The target is a RelE/ParE family toxin from an unclassified Methanothrix archaeon, the toxin half of a type II toxin-antitoxin system. Many RelE relatives stop protein synthesis by cutting messenger RNA.

Target sequence: MVLSRGASKALDKLETRTAKKTMGAMQEIQRDLLRQRPVVDILKIRGREEPPAYRLKLGGVRIEYLIFEDENTIYVERIFKRKGDSDYR

The binder is a nanobody, a single antibody domain that reaches its target mainly through three loops, CDR1, CDR2 and CDR3. Its residues are numbered straight along the chain.

Starting binder sequence: QVQLQESGGGLVQAGGSLRLSCAASGNISGVIPMGWYRQAPGKEREFVAGIFDDVPKYADSVKGRFTISRDNAKNTVYLQMNSLKPEDTAVYYCAAFDLSTRERYWGQGTQVTVSS

Folding the sequences together gives this model.
């Protein structure tokens, strides 16, 4: 798993507990992309097929990532808070 | 558009080393992953090594023998290939992916031949 510079900076701005939860969820996705995990809400992003792109919803946090299958790599492009829900905690 | 130019291929004996270079030019601001693929005759092209920003990734078959690195000042990616084996014989292609345009770019390839 590789984070973009923007995703890394966004992760650093999250509360410690939220940041750990985010990283834990991404590590589980890296182990098994087809695993049926009840705590994870994943949406495939329409119109992004090469490489495929996804959005993970984890509470108020959204994670957009790409799967580089040949490279066996998940690239985390963006981490951001839900629009309109910033600062509510 | 992105242009990629490979160099450094050639003929080497088993156990030898080669260093490949790939220089990128053009509009490279959105290019994040760069790397190397190879294709032997009659086989599908396979991933060898890539670098995502500064994070290297390797195929299992080359781990410990090959090292990828990047010189950002020159927009150049290098593949140091050590302990070469005859099964490493292939055309090696540089690849780059532009995240903003969703375009993948390929070089023309450089031949690596490892003799017994």
């Amino acid at each position: 798993m590789v984070l973009s510079r923007g995703a890394s900076k966004a992760l650093d701005k999250l509360e410690t507990r939220t940041a750990k939860k985010t990283m834990g969820a991404m590590q589980e996705i890296q182990r098994d992309l087809l695993r049926q995990r009840p705590v994870v809400d994943i949406l495939k992003i329409r119109g992004r097929e090469e490489p495929p792109a996804y959005r993970l919803k984890l509470g108020g946090v959204r994670i957009e990532y790409l799967i580089f299958e040949d490279e066996n790599t998940i690239y985390v492009e963006r981490i951001f808070k839900r629009k309109g829900d910033s600062d509510y905690r | 558009q992105v242009q990629l130019q490979e160099s450094g291929g050639g003929l080497v004996q088993a156990g030898g080393s080669l260093r490949l270079s790939c220089a990128a030019s053009g509009n490279i601001s959105g290019v994040i992953p760069m790397g190397w693929y190879r294709q032997a005759p009659g086989k599908e092209r396979e991933f060898v090594a890539g670098i995502f920003d500064d994070v290297p990734k390797y195929a299992d078959s080359v781990k410990g023998r090959f090292t990828i690195s990047r010189d950002n000042a020159k927009n150049t990616v290098y593949l140091q290939m050590n302990s070469l084996k005859p099964e490493d014989t292939a055309v090696y292609y540089c690849a780059a992916f532009d995240l903003s345009t969703r375009e993948r770019y390929w070089g023309q390839g450089t031949q690596v031949t490892v003799s017994s």

The site on the target mixes greasy and charged surface. Target V2, L66 and F68 offer hydrophobic contact, Y75 adds an aromatic ring with a polar hydroxyl, R48 is positive, and E50, D70, E71 and E77 are negative. In the starting model, the binder's F52 (CDR2) lies against target V2, F68, E71 and T73, and its F97 (CDR3) against target E50, P51 and F68. The binder's framework residue Y37 hydrogen-bonds to target E71, while its R102 (CDR3) sits close to target R48, positive beside positive. Structures and binding outcomes alike are computed, not measured, and may be mistaken. Each trial below is compared with the parent sequence, the best design so far.

How would you classify the D53N, V55M variant, two substitutions in CDR2 of the starting binder: affinity-enhancing, affinity-reducing or neutral toward the target?
Result: Neutral, by prediction, so the parent sequence stays. D53 has only marginal contacts, chiefly around target L3 to R5, and N53 has little more than a touch on target V2. V55 rests on target V2, while M55 makes only slight contact there. Neither position gains a firm new partner, which probably explains the small effect.

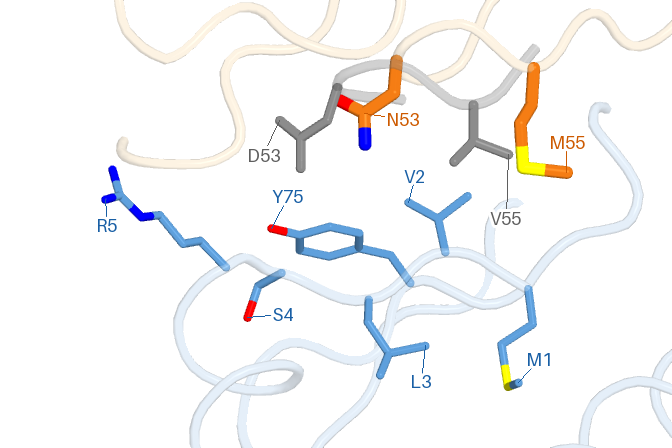
The binder's D53N and V55M substitutions near target V2, L3 and Y75, with old side chains in gray, new ones in orange and target residues in blue. In every panel, a dashed line is a polar contact in that particular model; the text follows the consensus of the predictions, so the two can differ.

Would F97Y, in CDR3, leave the binder binding the target any differently from the parent sequence?
Result: No, essentially no differently, according to the prediction; the parent sequence is kept. Y97 keeps the contacts of F97 with target E50, P51 and F68, and adds a hydrogen bond to the backbone of target E50. The ring is preserved, and the extra polar contact brings no visible gain.

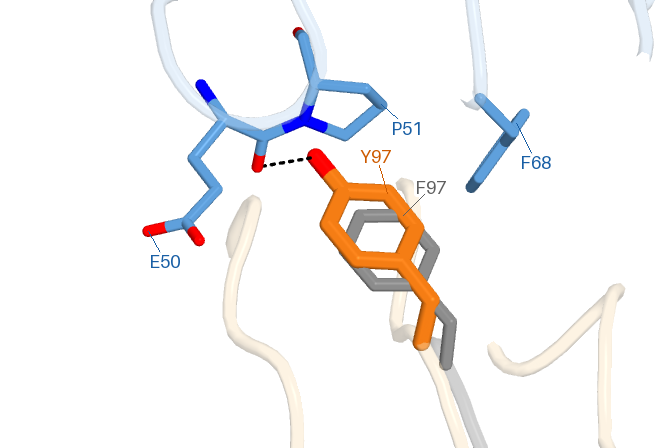
The binder's F97Y substitution beside target E50, P51 and F68.

What is the verdict on V55E in CDR2 combined with R102W and E103K in CDR3?
Result: Beneficial, in the prediction, and the triple variant becomes the parent sequence. R102 was close to target R48, a clash of like charges. W102 still lies on target R48 but also covers P51, A53 and L66, and its side chain hydrogen-bonds to the backbone of P51. E55 stays against target V2, and K103, like E103, has no steady contact. Elsewhere, the binder's D53 now hydrogen-bonds to target Y75. Removing the charge repulsion may well help, but the three substitutions are not separated.

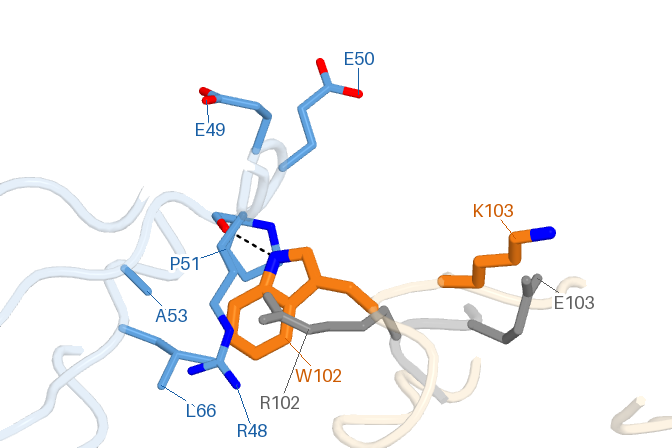
The binder's R102W and E103K substitutions near target R48, P51, A53 and L66.

Do I32L in CDR1, F52A in CDR2 and F97L in CDR3 together favour binding or disfavour it?
Result: They disfavour it, and the predicted loss is large; the parent sequence stands. In the parent, I32 touches target Y75, F52 spans target V2, F68, E71, T73 and Y75, and F97 covers P51 and F68. The variant has no reliable modelled placement, so its own contacts cannot be read. Two aromatic rings are lost at once, a likely contributor, though the trial cannot say which substitution matters most.

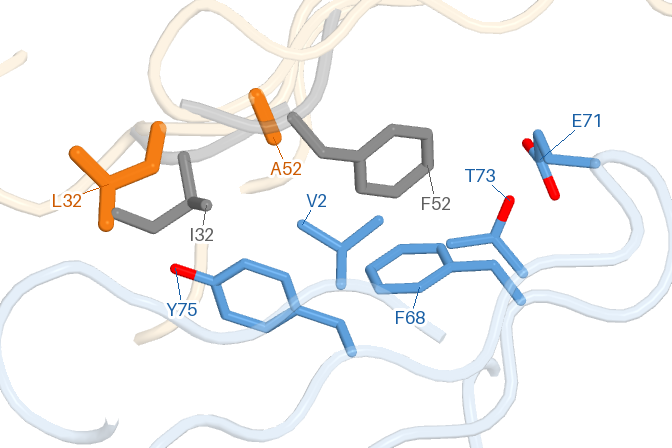
The binder's F52A and I32L substitutions laid onto the earlier design's pose, near target V2, F68, E71, T73 and Y75.

Following I32F in CDR1, D53F in CDR2 and W102Q in CDR3, how does the binder compare with the parent sequence in its binding to the target?
Result: It is predicted to bind far worse than the reference, which is retained. The parent's D53 hydrogen-bonds to target Y75, and its W102 covers target R48, P51, A53 and L66. The model finds no dependable position for the variant. F53 cannot make the acid's hydrogen bond and Q102 offers less hydrophobic surface, but the blame cannot be divided among the three.

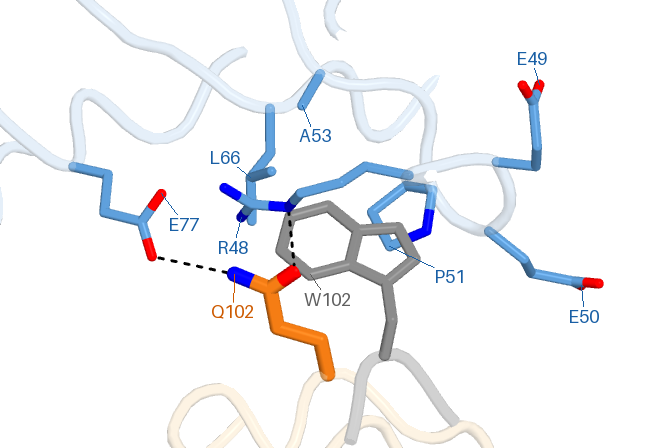
The binder's W102Q substitution near target R48, P51, A53 and L66.

True or false: S29A in CDR1, E55V in CDR2 and W102V in CDR3 together strengthen binding to the target.
Result: False; binding is predicted to get much weaker, and the parent sequence remains. S29 has no steady contact to lose, E55 rests on target V2, and W102 has its broad patch around target P51. No trustworthy pose emerges for the variant. V102 is much smaller than tryptophan and cannot hydrogen-bond through its side chain, which may contribute, but the contacts do not isolate a cause.

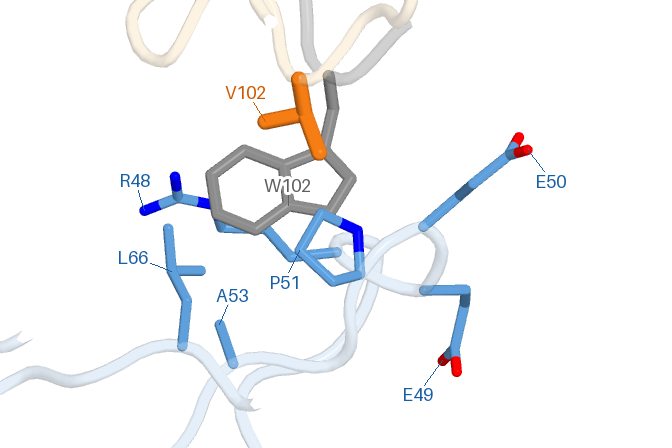
The binder's W102V substitution near target R48, P51, A53 and L66.

Classify the D53R variant, a single CDR2 substitution: affinity-enhancing, affinity-reducing or neutral toward the target?
Result: Neutral, as predicted, and not carried forward. D53 hydrogen-bonds to target Y75 and lies against it. R53 gives that up, hydrogen-bonding instead to the backbone of target L3 and resting on S4 and R5. The binder's F47 also regains contact with target D70. One set of contacts seems to be exchanged for another of similar worth.

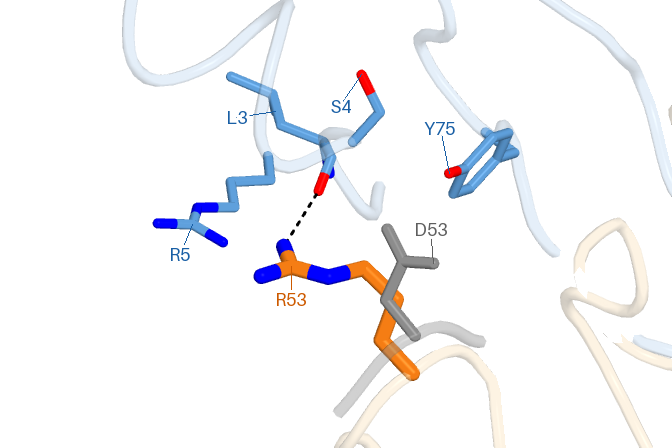
The binder's D53R substitution near target L3, S4, R5 and Y75.

Would I32Y in CDR1, with F97H and R104E in CDR3, leave the binder binding the target any differently from the parent sequence?
Result: Yes, far more weakly, the prediction says, so the parent sequence is unchanged. In it, I32 touches target Y75, F97 covers P51 and F68, and R104 forms a salt bridge with target E71. The variant cannot be placed with confidence. E104 would put a negative charge where a positive one had faced target E71, a plausible source of trouble, though the other two substitutions may share it.

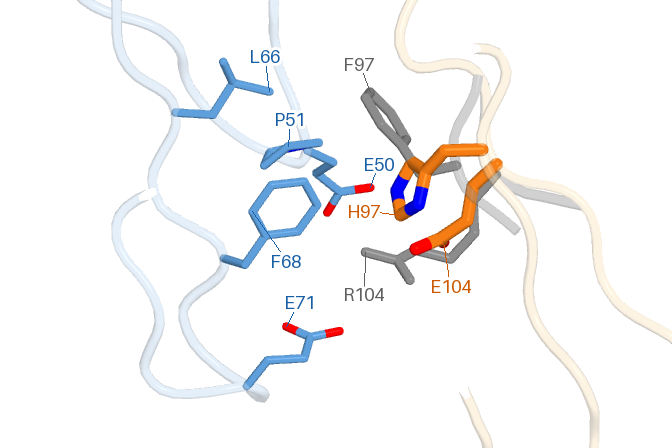
The binder's F97H and R104E substitutions laid onto the earlier design's pose, near target P51, F68 and E71.

What is the verdict on R104Y, made alone in CDR3?
Result: Detrimental, with a large predicted loss; the parent sequence holds its place. R104 pairs its positive charge with target E71. Tyrosine is uncharged and cannot form that salt bridge, and the model no longer settles on a credible pose. Here the single substitution is responsible, although the missing salt bridge is only an inferred reason.

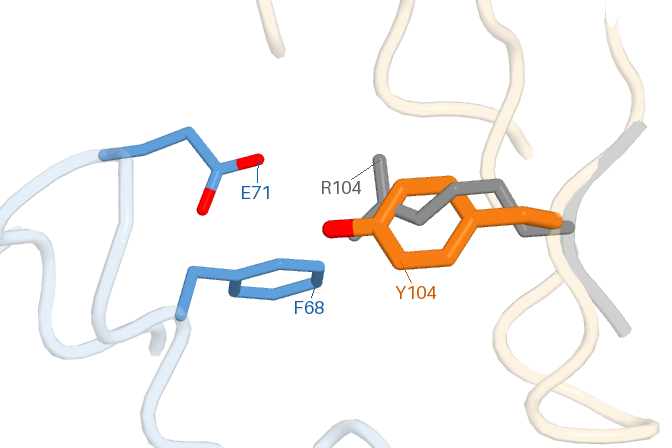
The binder's R104Y substitution laid onto the earlier design's pose, near target F68 and E71.

Do I32L in CDR1, F52Y in CDR2 and F97W in CDR3 together favour binding or disfavour it?
Result: They disfavour it strongly, by prediction, and the parent sequence goes forward again. The old side chains cover target Y75 (I32), the strip from V2 to Y75 (F52), and P51 with F68 (F97). The variant's contacts are unknown because its pose is unreliable. Both replacements for phenylalanine are aromatic, so loss of aromaticity cannot be the explanation, and the trial does not reveal another.

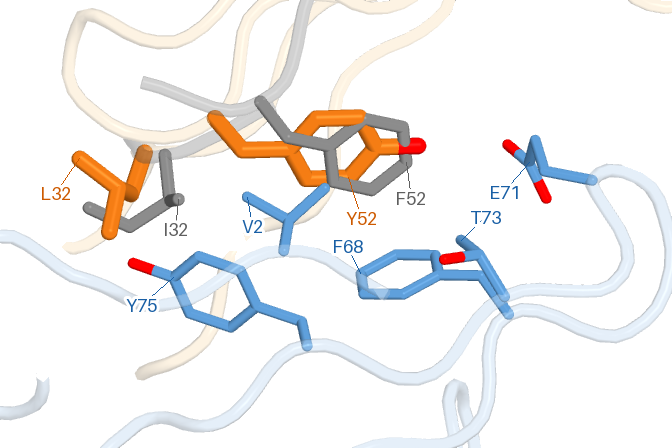
The binder's F52Y and I32L substitutions near target V2, F68, E71, T73 and Y75.

Following P33A in CDR1, with L99I and W102E in CDR3, how does the binder compare with the parent sequence in its binding to the target?
Result: It is expected to bind comparably, and the parent sequence is kept. A33 loses the contact P33 had with target F68, but the neighbouring I32 picks that residue up. I99 keeps the contacts of L99 with target L66 and E77. E102 gives up the tryptophan's wider patch but forms a salt bridge with target R48, an opposite-charge pairing that may offset the loss.

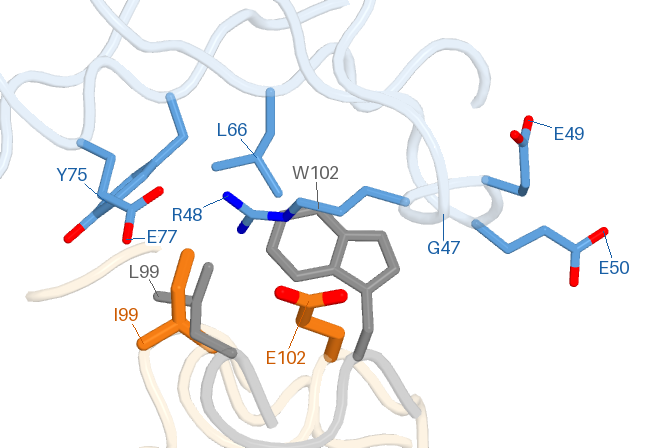
The binder's W102E and L99I substitutions near target R48, L66 and E77.

True or false: P33A in CDR1 and W102A in CDR3 together strengthen binding to the target.
Result: False; predicted binding is essentially unchanged, and the parent sequence stays. A102 keeps only a contact with target R48, losing P51, A53, L66 and the hydrogen bond. A33 has no steady contact, while I32 again reaches target F68. So much lost contact would suggest a penalty, yet none appears, and the contacts do not explain why.

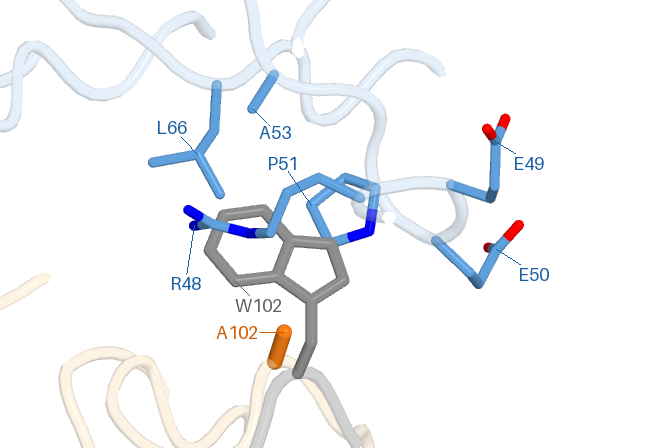
The binder's W102A substitution near target R48, P51, A53 and L66.

Classify the variant carrying D54E and K57N in CDR2 and W102V in CDR3: affinity-enhancing, affinity-reducing or neutral toward the target?
Result: Affinity-reducing, and severely so in the prediction; it is set aside. D54 has no steady contact, K57 only brushes target V2 and T73, and W102 has the largest contact patch of the three. The variant's pose is not reliable. Losing the tryptophan's contacts looks like an easy answer, but alanine there was tolerated alongside P33A, so the cause stays open.

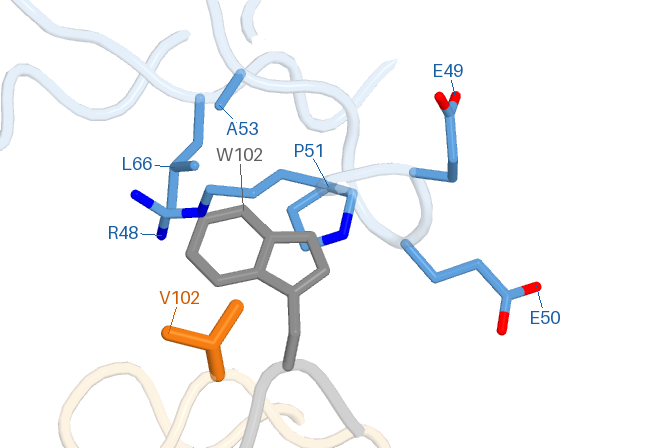
The binder's W102V substitution near target R48, P51, A53 and L66.

Would K57N, alone in CDR2, leave the binder binding the target any differently from the parent sequence?
Result: No, the prediction shows essentially no difference, and the parent sequence is retained. K57 has only light contact with target V2 and T73, and N57 has equally light contact with E71 and T73. The binder's D53 loses its hydrogen bond to target Y75 in this model, without a visible cost. A side chain contributing so little can probably be exchanged cheaply.

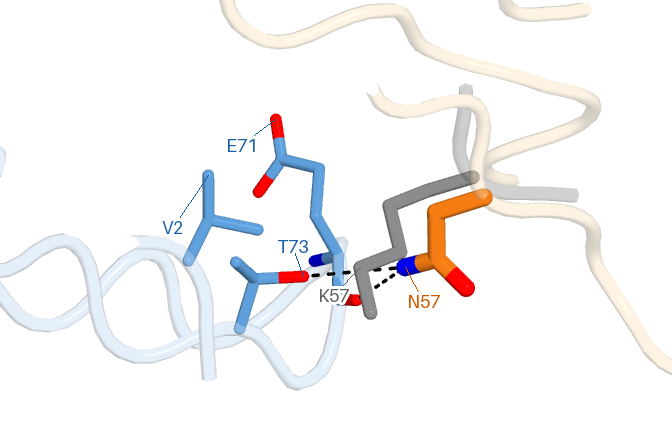
The binder's K57N substitution near target V2, E71 and T73.

What is the verdict on D53P in CDR2 together with F97M in CDR3?
Result: Detrimental, with a large loss predicted; the parent sequence continues. D53 hydrogen-bonds to target Y75, and F97 covers target P51 and F68. No convincing pose is found for the pair. Proline restricts the backbone and methionine lacks an aromatic ring, so either could contribute, but they were not tested apart.

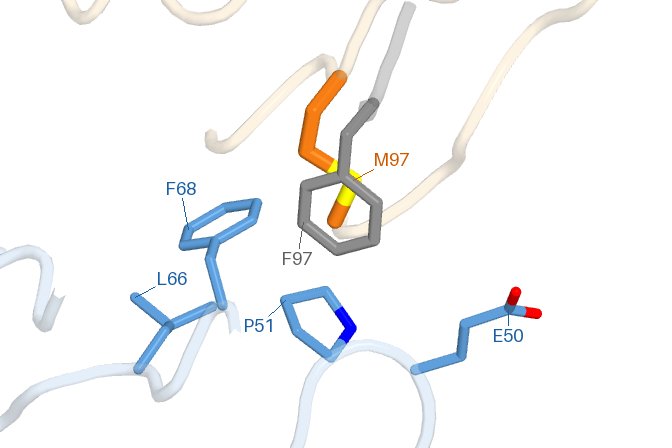
The binder's F97M substitution near target E50, P51, L66 and F68.

Does P33Y, alone in CDR1, favour binding or disfavour it?
Result: It favours it, by prediction, and P33Y joins the parent sequence. P33 rests on target F68, whereas Y33 lies against target E71. Target F68 is not abandoned, because the binder's I32 now reaches it, and F97 adds contact with target L66. The larger side chain probably helps by covering more of the target.

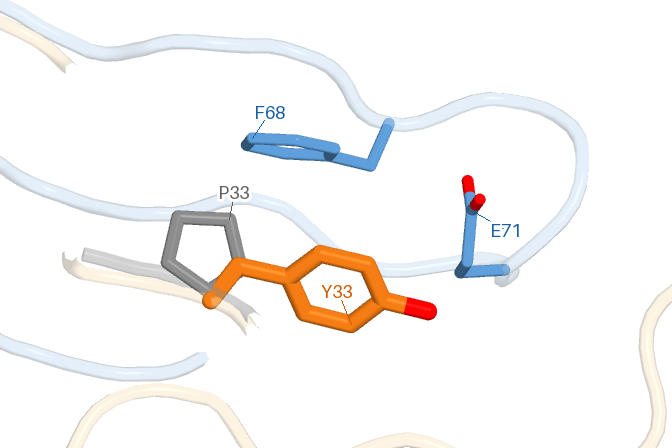
The binder's P33Y substitution near target F68 and E71.

Following G30N in CDR1, with L99F and W102R in CDR3, how does the binder compare with the parent sequence in its binding to the target?
Result: It is predicted to bind worse than the reference, which is kept. N30, like G30, has no steady contact. F99 gains target L66, F68 and Y75 in place of E77. R102 forms a salt bridge with target E77 but returns a positive charge to the neighbourhood of target R48, and the tryptophan's patch is gone. I32 also loses its contacts with target F68 and Y75. The renewed repulsion may count against the variant, though three substitutions are mixed here.

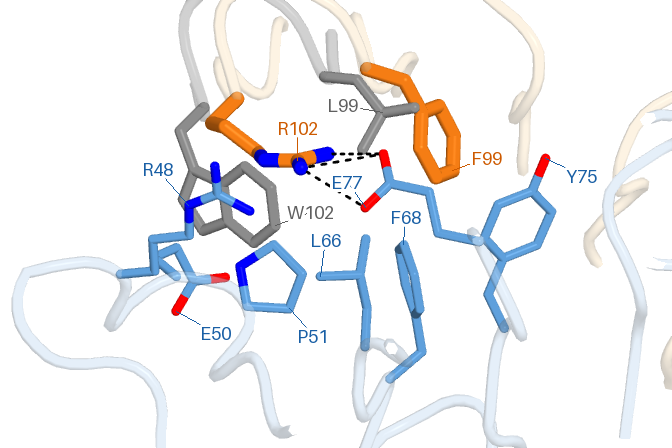
The binder's W102R and L99F substitutions near target R48, P51, L66, F68, Y75 and E77.

True or false: F52Y in CDR2 and R104H in CDR3 together strengthen binding to the target.
Result: False; binding is essentially unchanged in the prediction, and the parent sequence stays. Y52 keeps the contacts of F52 with target V2, F68, T73 and Y75, losing only E71. H104 gives up the salt bridge with target E71 for faint contact with E50, P51 and F68. Retaining most of the contact at position 52 may cushion the change.

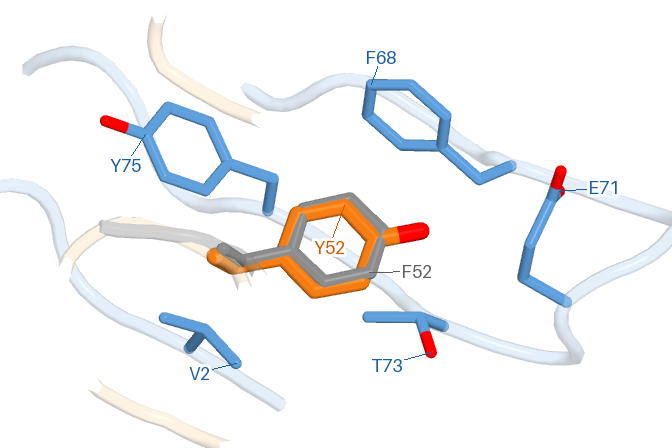
The binder's F52Y substitution near target V2, F68, E71, T73 and Y75.

Classify the F52I, D53L variant, two neighbouring CDR2 substitutions: affinity-enhancing, affinity-reducing or neutral toward the target?
Result: Affinity-enhancing, by prediction, and both substitutions are carried forward. I52 keeps every target contact of F52: V2, F68, E71, T73 and Y75. L53 gives up the hydrogen bond to target Y75 but lies against both V2 and Y75. The binder's Y33 now touches target F68 and hydrogen-bonds to E71, while Y37 moves its hydrogen bond from E71 to D70. The salt bridge from R104 to E71 disappears. Added hydrophobic contact with V2 is a reasonable explanation, but the pair is not separated.

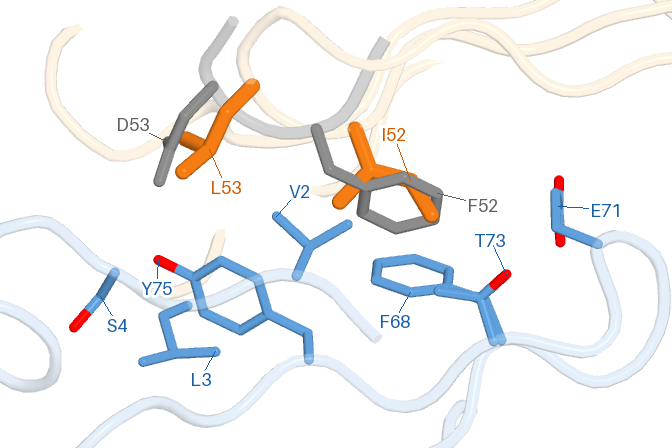
The binder's F52I and D53L substitutions near target V2, F68, E71, T73 and Y75.

This last variant is the best design overall. It carries P33Y, F52I, D53L, V55E, R102W and E103K, and is predicted to bind far better than the starting binder, with moderate confidence in the modelled interface.

Final binder sequence: QVQLQESGGGLVQAGGSLRLSCAASGNISGVIYMGWYRQAPGKEREFVAGIILDEPKYADSVKGRFTISRDNAKNTVYLQMNSLKPEDTAVYYCAAFDLSTWKRYWGQGTQVTVSS

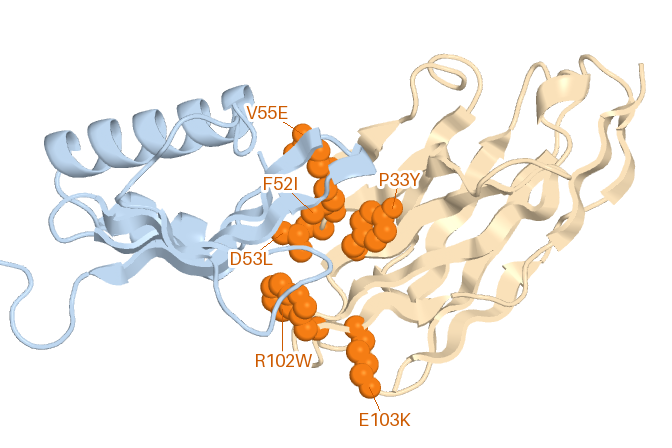
The whole final complex, with the target in pale blue, the binder in pale orange and the side chains that differ from the start as orange spheres.

What, then, does this target want from a binder? The predictions favor a hydrophobic core over target V2, F68 and Y75, edged by polar contacts to D70 and E71. At position 52 the binder needs a sizeable hydrophobic or aromatic side chain: isoleucine works beside D53L and tyrosine is tolerated beside R104H, while alanine appears only in a failed combination. Position 53 is flexible, accepting arginine and, with F52I, leucine; proline and phenylalanine appear only in failed mixtures. Position 33 favors tyrosine, the clearest single gain. Position 97 is safest as phenylalanine or tyrosine, since leucine, histidine, tryptophan and methionine all occur in failed combinations. I32 is best left alone for now, as every variant that changes it fares far worse, though never by itself.

At position 102, tryptophan belongs to the best design, but alanine and glutamate are tolerated in combinations, so its contacts are not strictly required. Arginine there is best avoided because it faces target R48. Position 104 calls for caution: tyrosine alone is predicted to be very costly, yet histidine is tolerated with F52Y, and the final model does without the arginine's salt bridge. K57 matters little on its own. Above all, the predictions favor keeping the hydrophobic core filled, matching charges to the target's, and testing substitutions singly when a combination fails.